Client: What is the target, and where does the binder sit?

Consultant: It is eS6, a small ribosomal subunit protein from Asgard archaea. The binder, a nanobody, covers a patch made of a helix, a strand and neighbouring loops. All structures and binding effects here are computed, not measured.

Client: The target sequence is: MKIVINDPKLGKSLQKEVSEEKIRSLIGLKIGETISGTIFEYQGYEFKISGGSDSDGVPMRPDVHGGIRKRLFVSKGPGFKPAKLKRKGIRKKKMIRGNIITEDIAQINLIITKWGKEPIFKVEKKPKEKKSKK

The starting nanobody is: EVQLVESGGGLVQPGGSLRLSCTASGMDISRELVGWYRQAPGNQRELAATITSLDVLVYADSVKGRFTISRDKNTVYLQMNSLKPEDTAVYYCHLLLRGRDRHLNEYWGQGTQVTVSS

Computed backbone of the complex, before any changes:
């Protein structure tokens, strides 16, 4: 199970594997709520829950209330994947999930809203992610 | 203003039991996210057990099968059985309340010491 941390000041994101109980302890919270980073061992930080997906990869949407899956027509936003043939105005009936974290959620997306003392984007070894574009 | 009052810690022999209590005075916490964290000396504070706002019980792997979390309307409990020396820590009551502007207000008790020593 994992979290995706986005630092809007740095324009960077980090994916981190976390234990199942850390995700499950957030059950009942919803997109848009701000939490302390203590559960993820980022004491001093605060995060906004910006999204997530379930174990089948079905994305959460902030504008869909509840904790269930629905098939809805979507044109943009989370869960929108237009065909490779670029057709404008395409609407597809997609499986999406509501805005409440439930037992089925396997990934939670977070945005830093308050920075703690220890930096999250450390110089620790992450060689697979260090790519220079030229 | 939320006040969390912890009790039930102490010294116990390995294999013994303790029951921790945390009371949120004058507040109904039966639908809130509540739980227990613990911190051994030199370690980070870590989750022991939580009851979510949807009544899902969550336990750290290290305490599964030995600890049971439960709650009343204003009190959360941690029944700790088959205690081991590695369970020695300060145990903190933890409460999340929805506040203004989609902020979840985090509240901690002062901590209660649990010592498991032969």
């Amino acid at each position: 199970m994992k979290i995706v941390i986005n630092d809007p000041k740095l324009g960077k994101s980090l994916q981190k594997e976390v234990s199942e109980e850390k995700i499950r302890s957030l059950i009942g919270l919803k997109i848009g709520e701000t939490i302390s980073g203590t559960i993820f061992e980022y004491q001093g930080y605060e995060f906004k829950i910006s999204g997530g997906s379930d174990s089948d990869g079905v994305p959460m949407r902030p504008d869909v209330h509840g904790g269930i899956r629905k098939r809805l027509f979507v044109s943009k936003g989370p869960g929108f994947k237009p065909a490779k043939l670029k057709r404008k105005g395409i609407r597809k009936k997609k499986m999406i999930r509501g805005n409440i974290i439930t037992e089925d959620i396997a990934q939670i997306n977070l945005i830093i809203t308050k920075w703690g003392k220890e930096p999250i984007f450390k110089v620790e070894k992450k060689p697979k992610e260090k790519k220079s574009k030229k | 203003e939320v006040q969390l009052v912890e009790s039930g810690g102490g010294l116990v022999q390995p294999g013994g039991s303790l029951r921790l209590s945390c009371t949120a005075s004058g507040m109904d916490i039966s639908r809130e996210l509540v739980g227990w964290y613990r911190q051994a000396p030199g370690n980070q504070r870590e989750l022991a057990a939580t009851i979510t706002s949807l009544d899902v019980l969550v336990y750290a792997d290290s305490v599964k099968g030995r600890f049971t979390i439960s709650r009343d309307k204003n009190t959360v409990y941690l029944q700790m059985n088959s205690l081991k020396p590695e369970d020695t820590a300060v145990y903190y009551c933890h409460l999340l309340l929805r506040g203004r502007d989609r902020h979840l207000n985090e509240y901690w008790g002062q901590g209660t010491q649990v010592t498991v020593s032969s």

What holds them together?

Consultant: Numbering runs sequentially along each chain, without an antibody scheme. CDR2 lies against target E21, R24, S25, I27 and G28. CDR3 follows the target strand from E33 to S36, while framework Y37 and W108 rest on target T38. This design is our first baseline.

Client: How does the first trial, E32N+V58I, fare?

Consultant: It comes out far behind in the prediction, with no reliable pose. Binder E32, in CDR1, had no steady contact, while V58, in CDR2, lay against target E21, R24 and S25. One substitution removes a charge and the other adds bulk, and this trial cannot separate them.

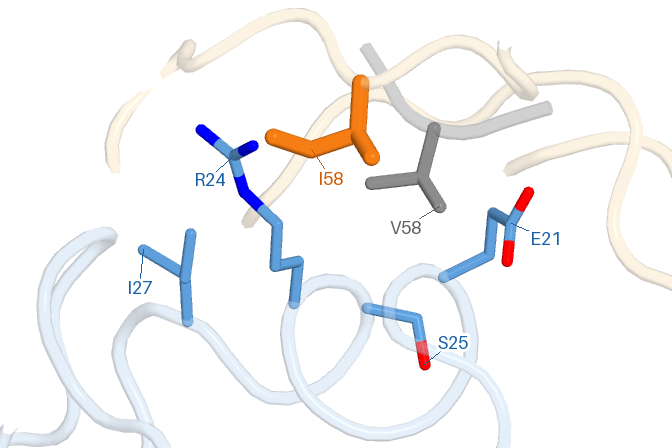
V58I beside target E21, R24, S25 and I27, with the old side chain gray, the new one orange and target residues blue. In every panel, a dashed line is a polar contact in that particular model; the text counts only contacts that most of the models share.

Client: And T52D+L54F+L104G?

Consultant: The prediction puts it far behind, without a dependable pose. In CDR2, T52 touched target S25 and I27, and L54 touched I27 and G28. CDR3's L104 nestled against target L29, E33 and I35. Placing a charge beside isoleucine or stripping away a hydrophobic side chain could be costly, but no substitution is isolated.

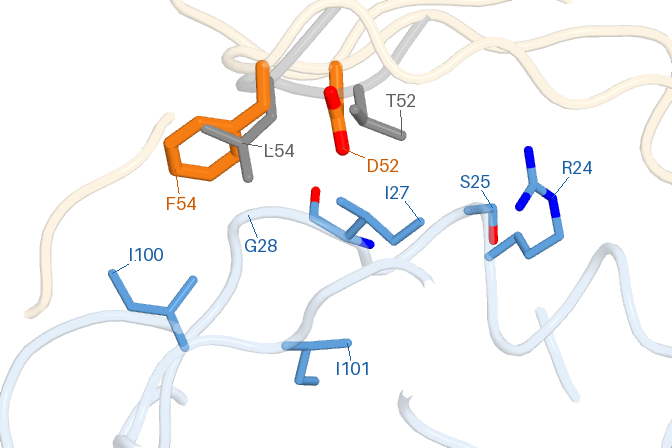
L54F and T52D, laid onto the earlier pose, near target R24, S25, I27 and G28.

Client: What about L33R+E106G?

Consultant: Far behind again, with no settled placement. Binder L33, in CDR1, only grazed target S25, and E106, in CDR3, hydrogen-bonded to target S36. Glycine cannot make that side-chain bond, and arginine might disturb the loop's packing. Either could matter.

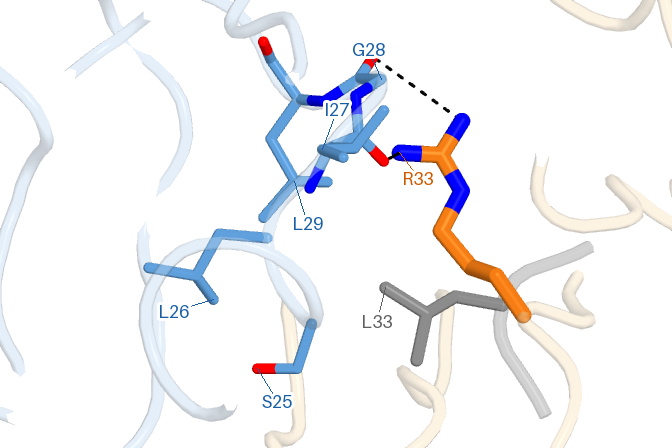
L33R beside the target stretch from S25 to L29.

Client: What does T50Q do alone?

Consultant: It comes out behind in the prediction, and the pose becomes uncertain. This CDR2 threonine rested on target S25. Glutamine is also polar, so the difficulty may lie in its shape.

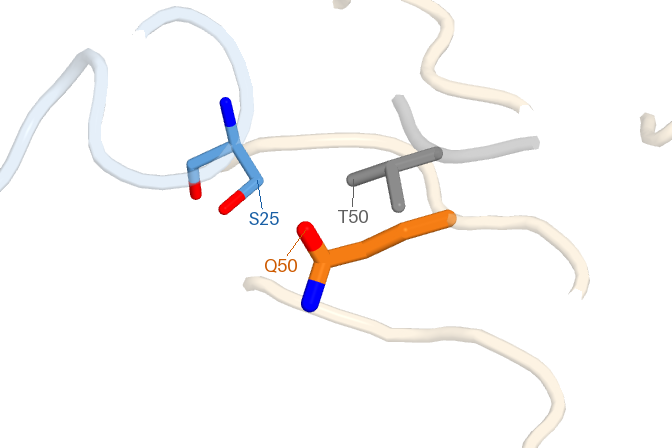
T50Q beside target S25.

Client: And V58F?

Consultant: That lands far behind, with no trustworthy pose. Valine fitted against target E21, R24 and S25, and a rigid aromatic ring is probably too bulky for that spot on the helix.

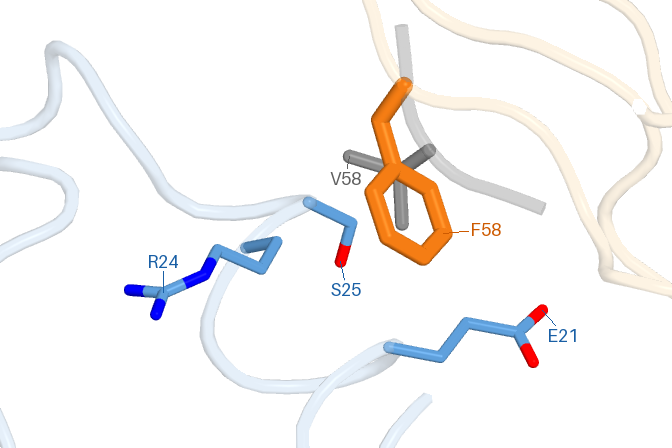
V58F beside target E21, R24 and S25.

Client: How about S53N+R102L?

Consultant: This pair comes out ahead in the prediction and becomes the baseline. In CDR2, S53 only brushed target I27 and G28, whereas asparagine settles against G28. In CDR3, R102 lay on target G32 and E33, but leucine scarcely reaches E33. Binder positions 102 and 104 both lose their backbone bonds to target T34, and L104 leaves target I35. With so much lost, the contacts don't explain the gain.

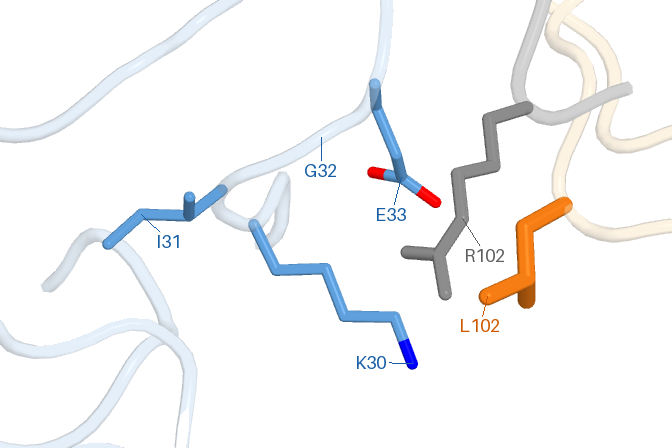
R102L beside target K30, I31, G32 and E33.

Client: What comes of L33I+L102E+L104V?

Consultant: It comes out about level, so the baseline stays. Binder I33 touches target L29 as leucine did. Binder E102 lies against target G32 and E33, V104 trades target L29 for I35, and both regain backbone bonds to T34. Such bonds need no particular side chain, and restoring them brings no net predicted benefit here.

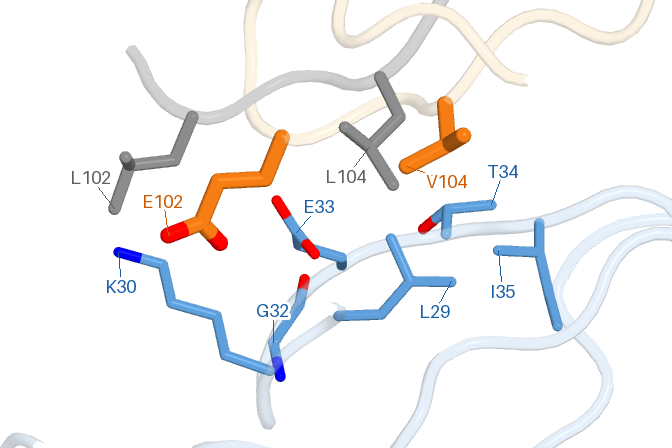
L104V and L102E near target L29, G32, E33, T34 and I35.

Client: And V58Q+L102H?

Consultant: It falls far behind in the prediction, and no clear pose emerges. Binder L102 had little contact to lose, while V58 sat on target E21, R24 and S25. That makes the longer, polar glutamine a suspect, though histidine may contribute.

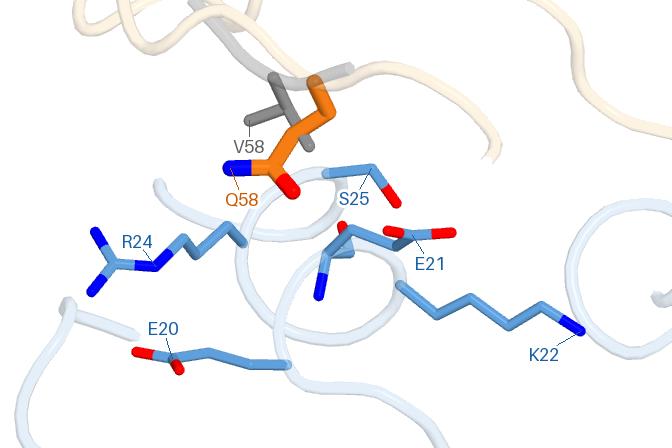
V58Q near target E21, R24 and S25.

Client: What about T50V+L54P?

Consultant: Also far behind, with no convincing placement. Valine removes the hydroxyl that binder T50 carried beside target S25. Proline replaces the leucine on target I27 and G28 and restricts the backbone, which might distort CDR2. Their effects cannot be separated.

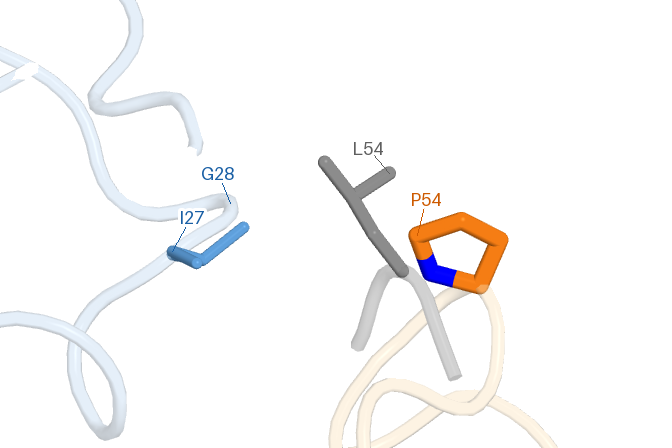
L54P, laid onto the earlier pose, beside target I27 and G28.

Client: How does N53R fare?

Consultant: The prediction puts it ahead, and it joins the baseline. Asparagine touched target G28. Arginine lies along both G28 and L29, and its backbone hydrogen-bonds to that of target I27. Its long carbon chain plausibly covers more of this hydrophobic loop, and as the only substitution it earns the credit.

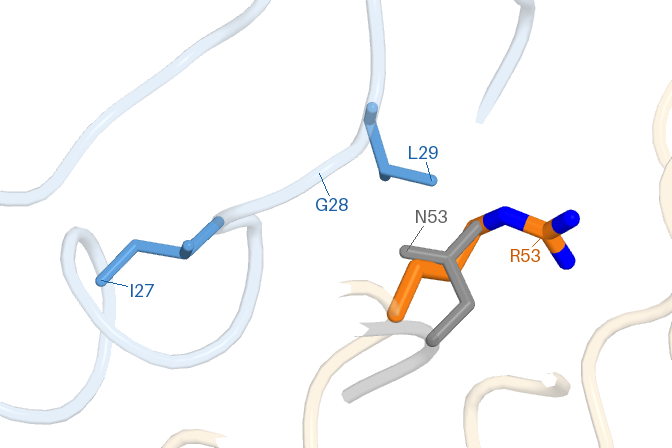
N53R beside target I27, G28 and L29.

Client: And L54F+V56I+L96V?

Consultant: These come out ahead, and all carry forward into the baseline. The pose shifts. Binder position 54 moves from target I27 and G28 to G28 and L29, while I56 keeps I27 and adds R24. In CDR3, position 96 leaves target L29 for S36.

Elsewhere, binder Y37 hydrogen-bonds to the backbone of target I39, the backbone of binder L57 bonds to target R24, and framework K64 forms a salt bridge with target E21. Binder Q44, T50 and T52 lose touch with target E41, S25 and I27, respectively. The reseating may explain the gain, but no single substitution can claim it. L54F was also in an earlier set that fell behind, so its companions or the baseline evidently matter.

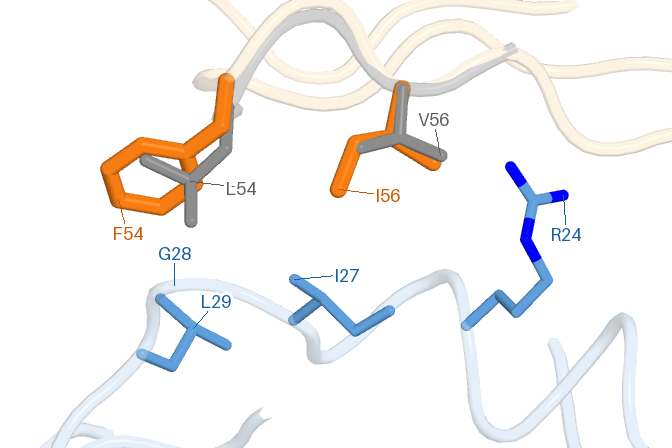
L54F and V56I near target R24, I27, G28 and L29, with the old binder laid onto the new pose.

Client: What happens with T50S+T52L+V96G?

Consultant: It comes out far behind in the prediction, and the binder docks differently. Binder T50 had skimmed target I39 and V96 had rested on S36, but neither replacement keeps a steady contact. Binder position 52 leaves target S25 for I27, G28 and T102. Shrinking two side chains while enlarging another may spoil the fit.

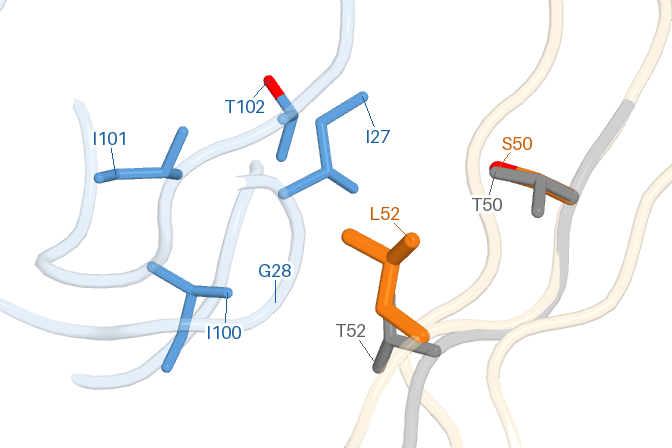
T52L and T50S near target I27, G28 and T102, with the old binder laid onto the new pose.

Client: And T50M+L104N?

Consultant: This too finishes far behind, in a different pose. Binder M50 meets target I100 instead of skimming I39. Binder L104 had lain across target T34, I35, S36 and E46, with a backbone bond to E46, whereas asparagine holds no steady contact. Losing that hydrophobic side chain is a plausible cause, though methionine may share the blame.

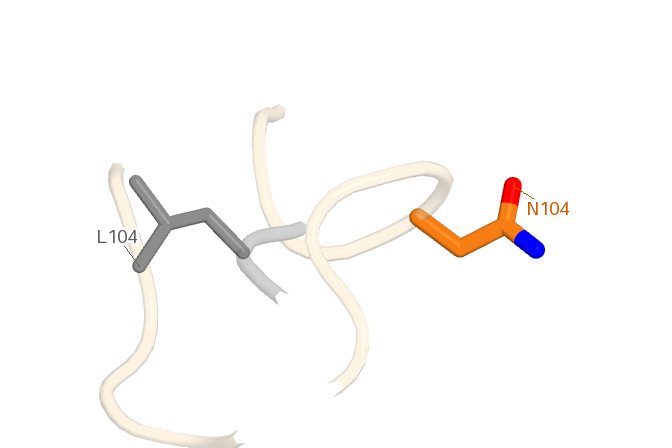
L104N with the old binder laid onto the new pose and no target residue close enough to draw.

Client: How does V58I+L102F do?

Consultant: It is roughly even with the baseline and is not kept. Binder I58 adds target R24 to valine's contacts with E21 and S25, while binder Y37 stops packing against target I39. Binder F102 keeps the backbone bond to target T34 that leucine makes in this pose, so the side chain seems secondary.

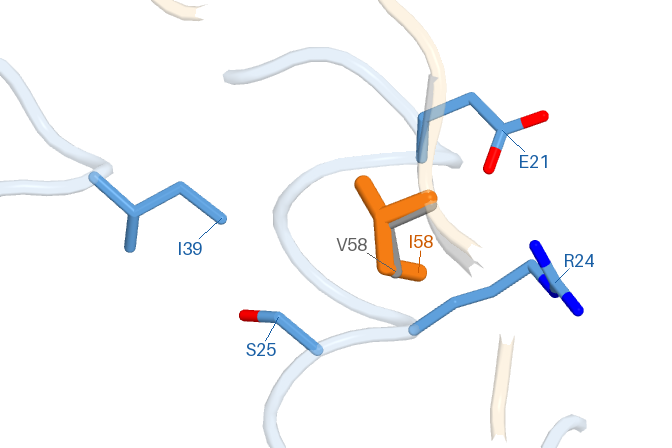
V58I near target E21, R24, S25 and I39.

Client: What about V58I alone?

Consultant: Neither ahead nor behind in the prediction, so the baseline stands. The same trade appears, with contact gained at target R24 and lost between binder Y37 and target I39. Isoleucine is tolerated here, which casts suspicion on E32N in the first trial, although that baseline was different.

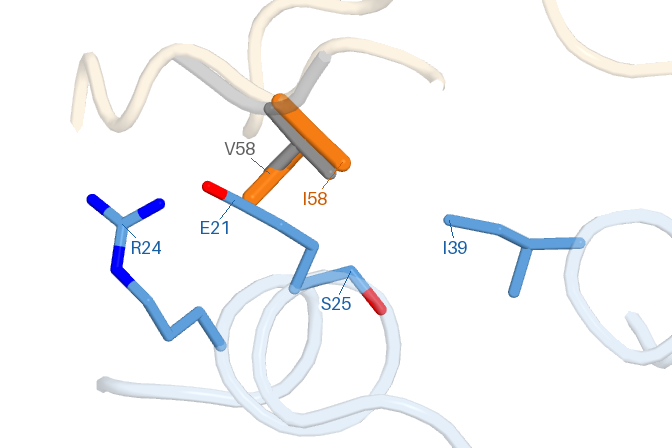
V58I alone, near target E21, R24, S25 and I39.

Client: Which design is best overall?

Consultant: The one carrying S53R+L54F+V56I+L96V+R102L relative to the start. It comes out far ahead of the starting design in the prediction, with a confidently modelled interface.

Its sequence is: EVQLVESGGGLVQPGGSLRLSCTASGMDISRELVGWYRQAPGNQRELAATITRFDILVYADSVKGRFTISRDKNTVYLQMNSLKPEDTAVYYCHLVLRGRDLHLNEYWGQGTQVTVSS

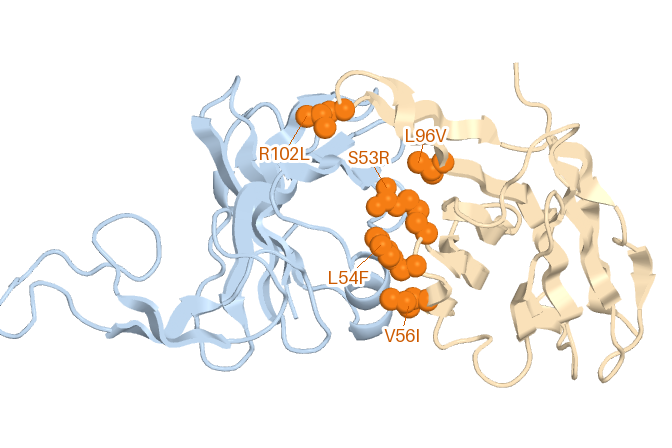
The final complex, with the target pale blue, the binder pale orange and side chains that differ from the start as orange spheres.

Client: So what does this target want from a binder?

Consultant: The predictions favor hydrophobic cover from CDR2 over target I27, G28 and L29, supplied by binder F54 and I56, though these were gained as part of a set. They favor arginine at binder 53, which in the final model forms a salt bridge with target E33. Against the target helix, they favor valine or isoleucine at binder 58, with K64 pairing with target E21.

Along the target strand, the favored design has hydrophobic side chains at binder 96 and 104, and E106 hydrogen-bonding to target S36 and T38. Binder 102 bonds through its backbone and accepts varied side chains. Framework Y37, L47 and W108 cover target T38 and I39.

The predictions argue against phenylalanine at binder 58 and glutamine at 50. Every variant that replaced binder T50 or T52 fell behind, so both threonines seem worth keeping. Glycine at binder 96, 104 or 106, asparagine at 104, glutamine at 58 and proline at 54 also look risky, though each was tried only in combination.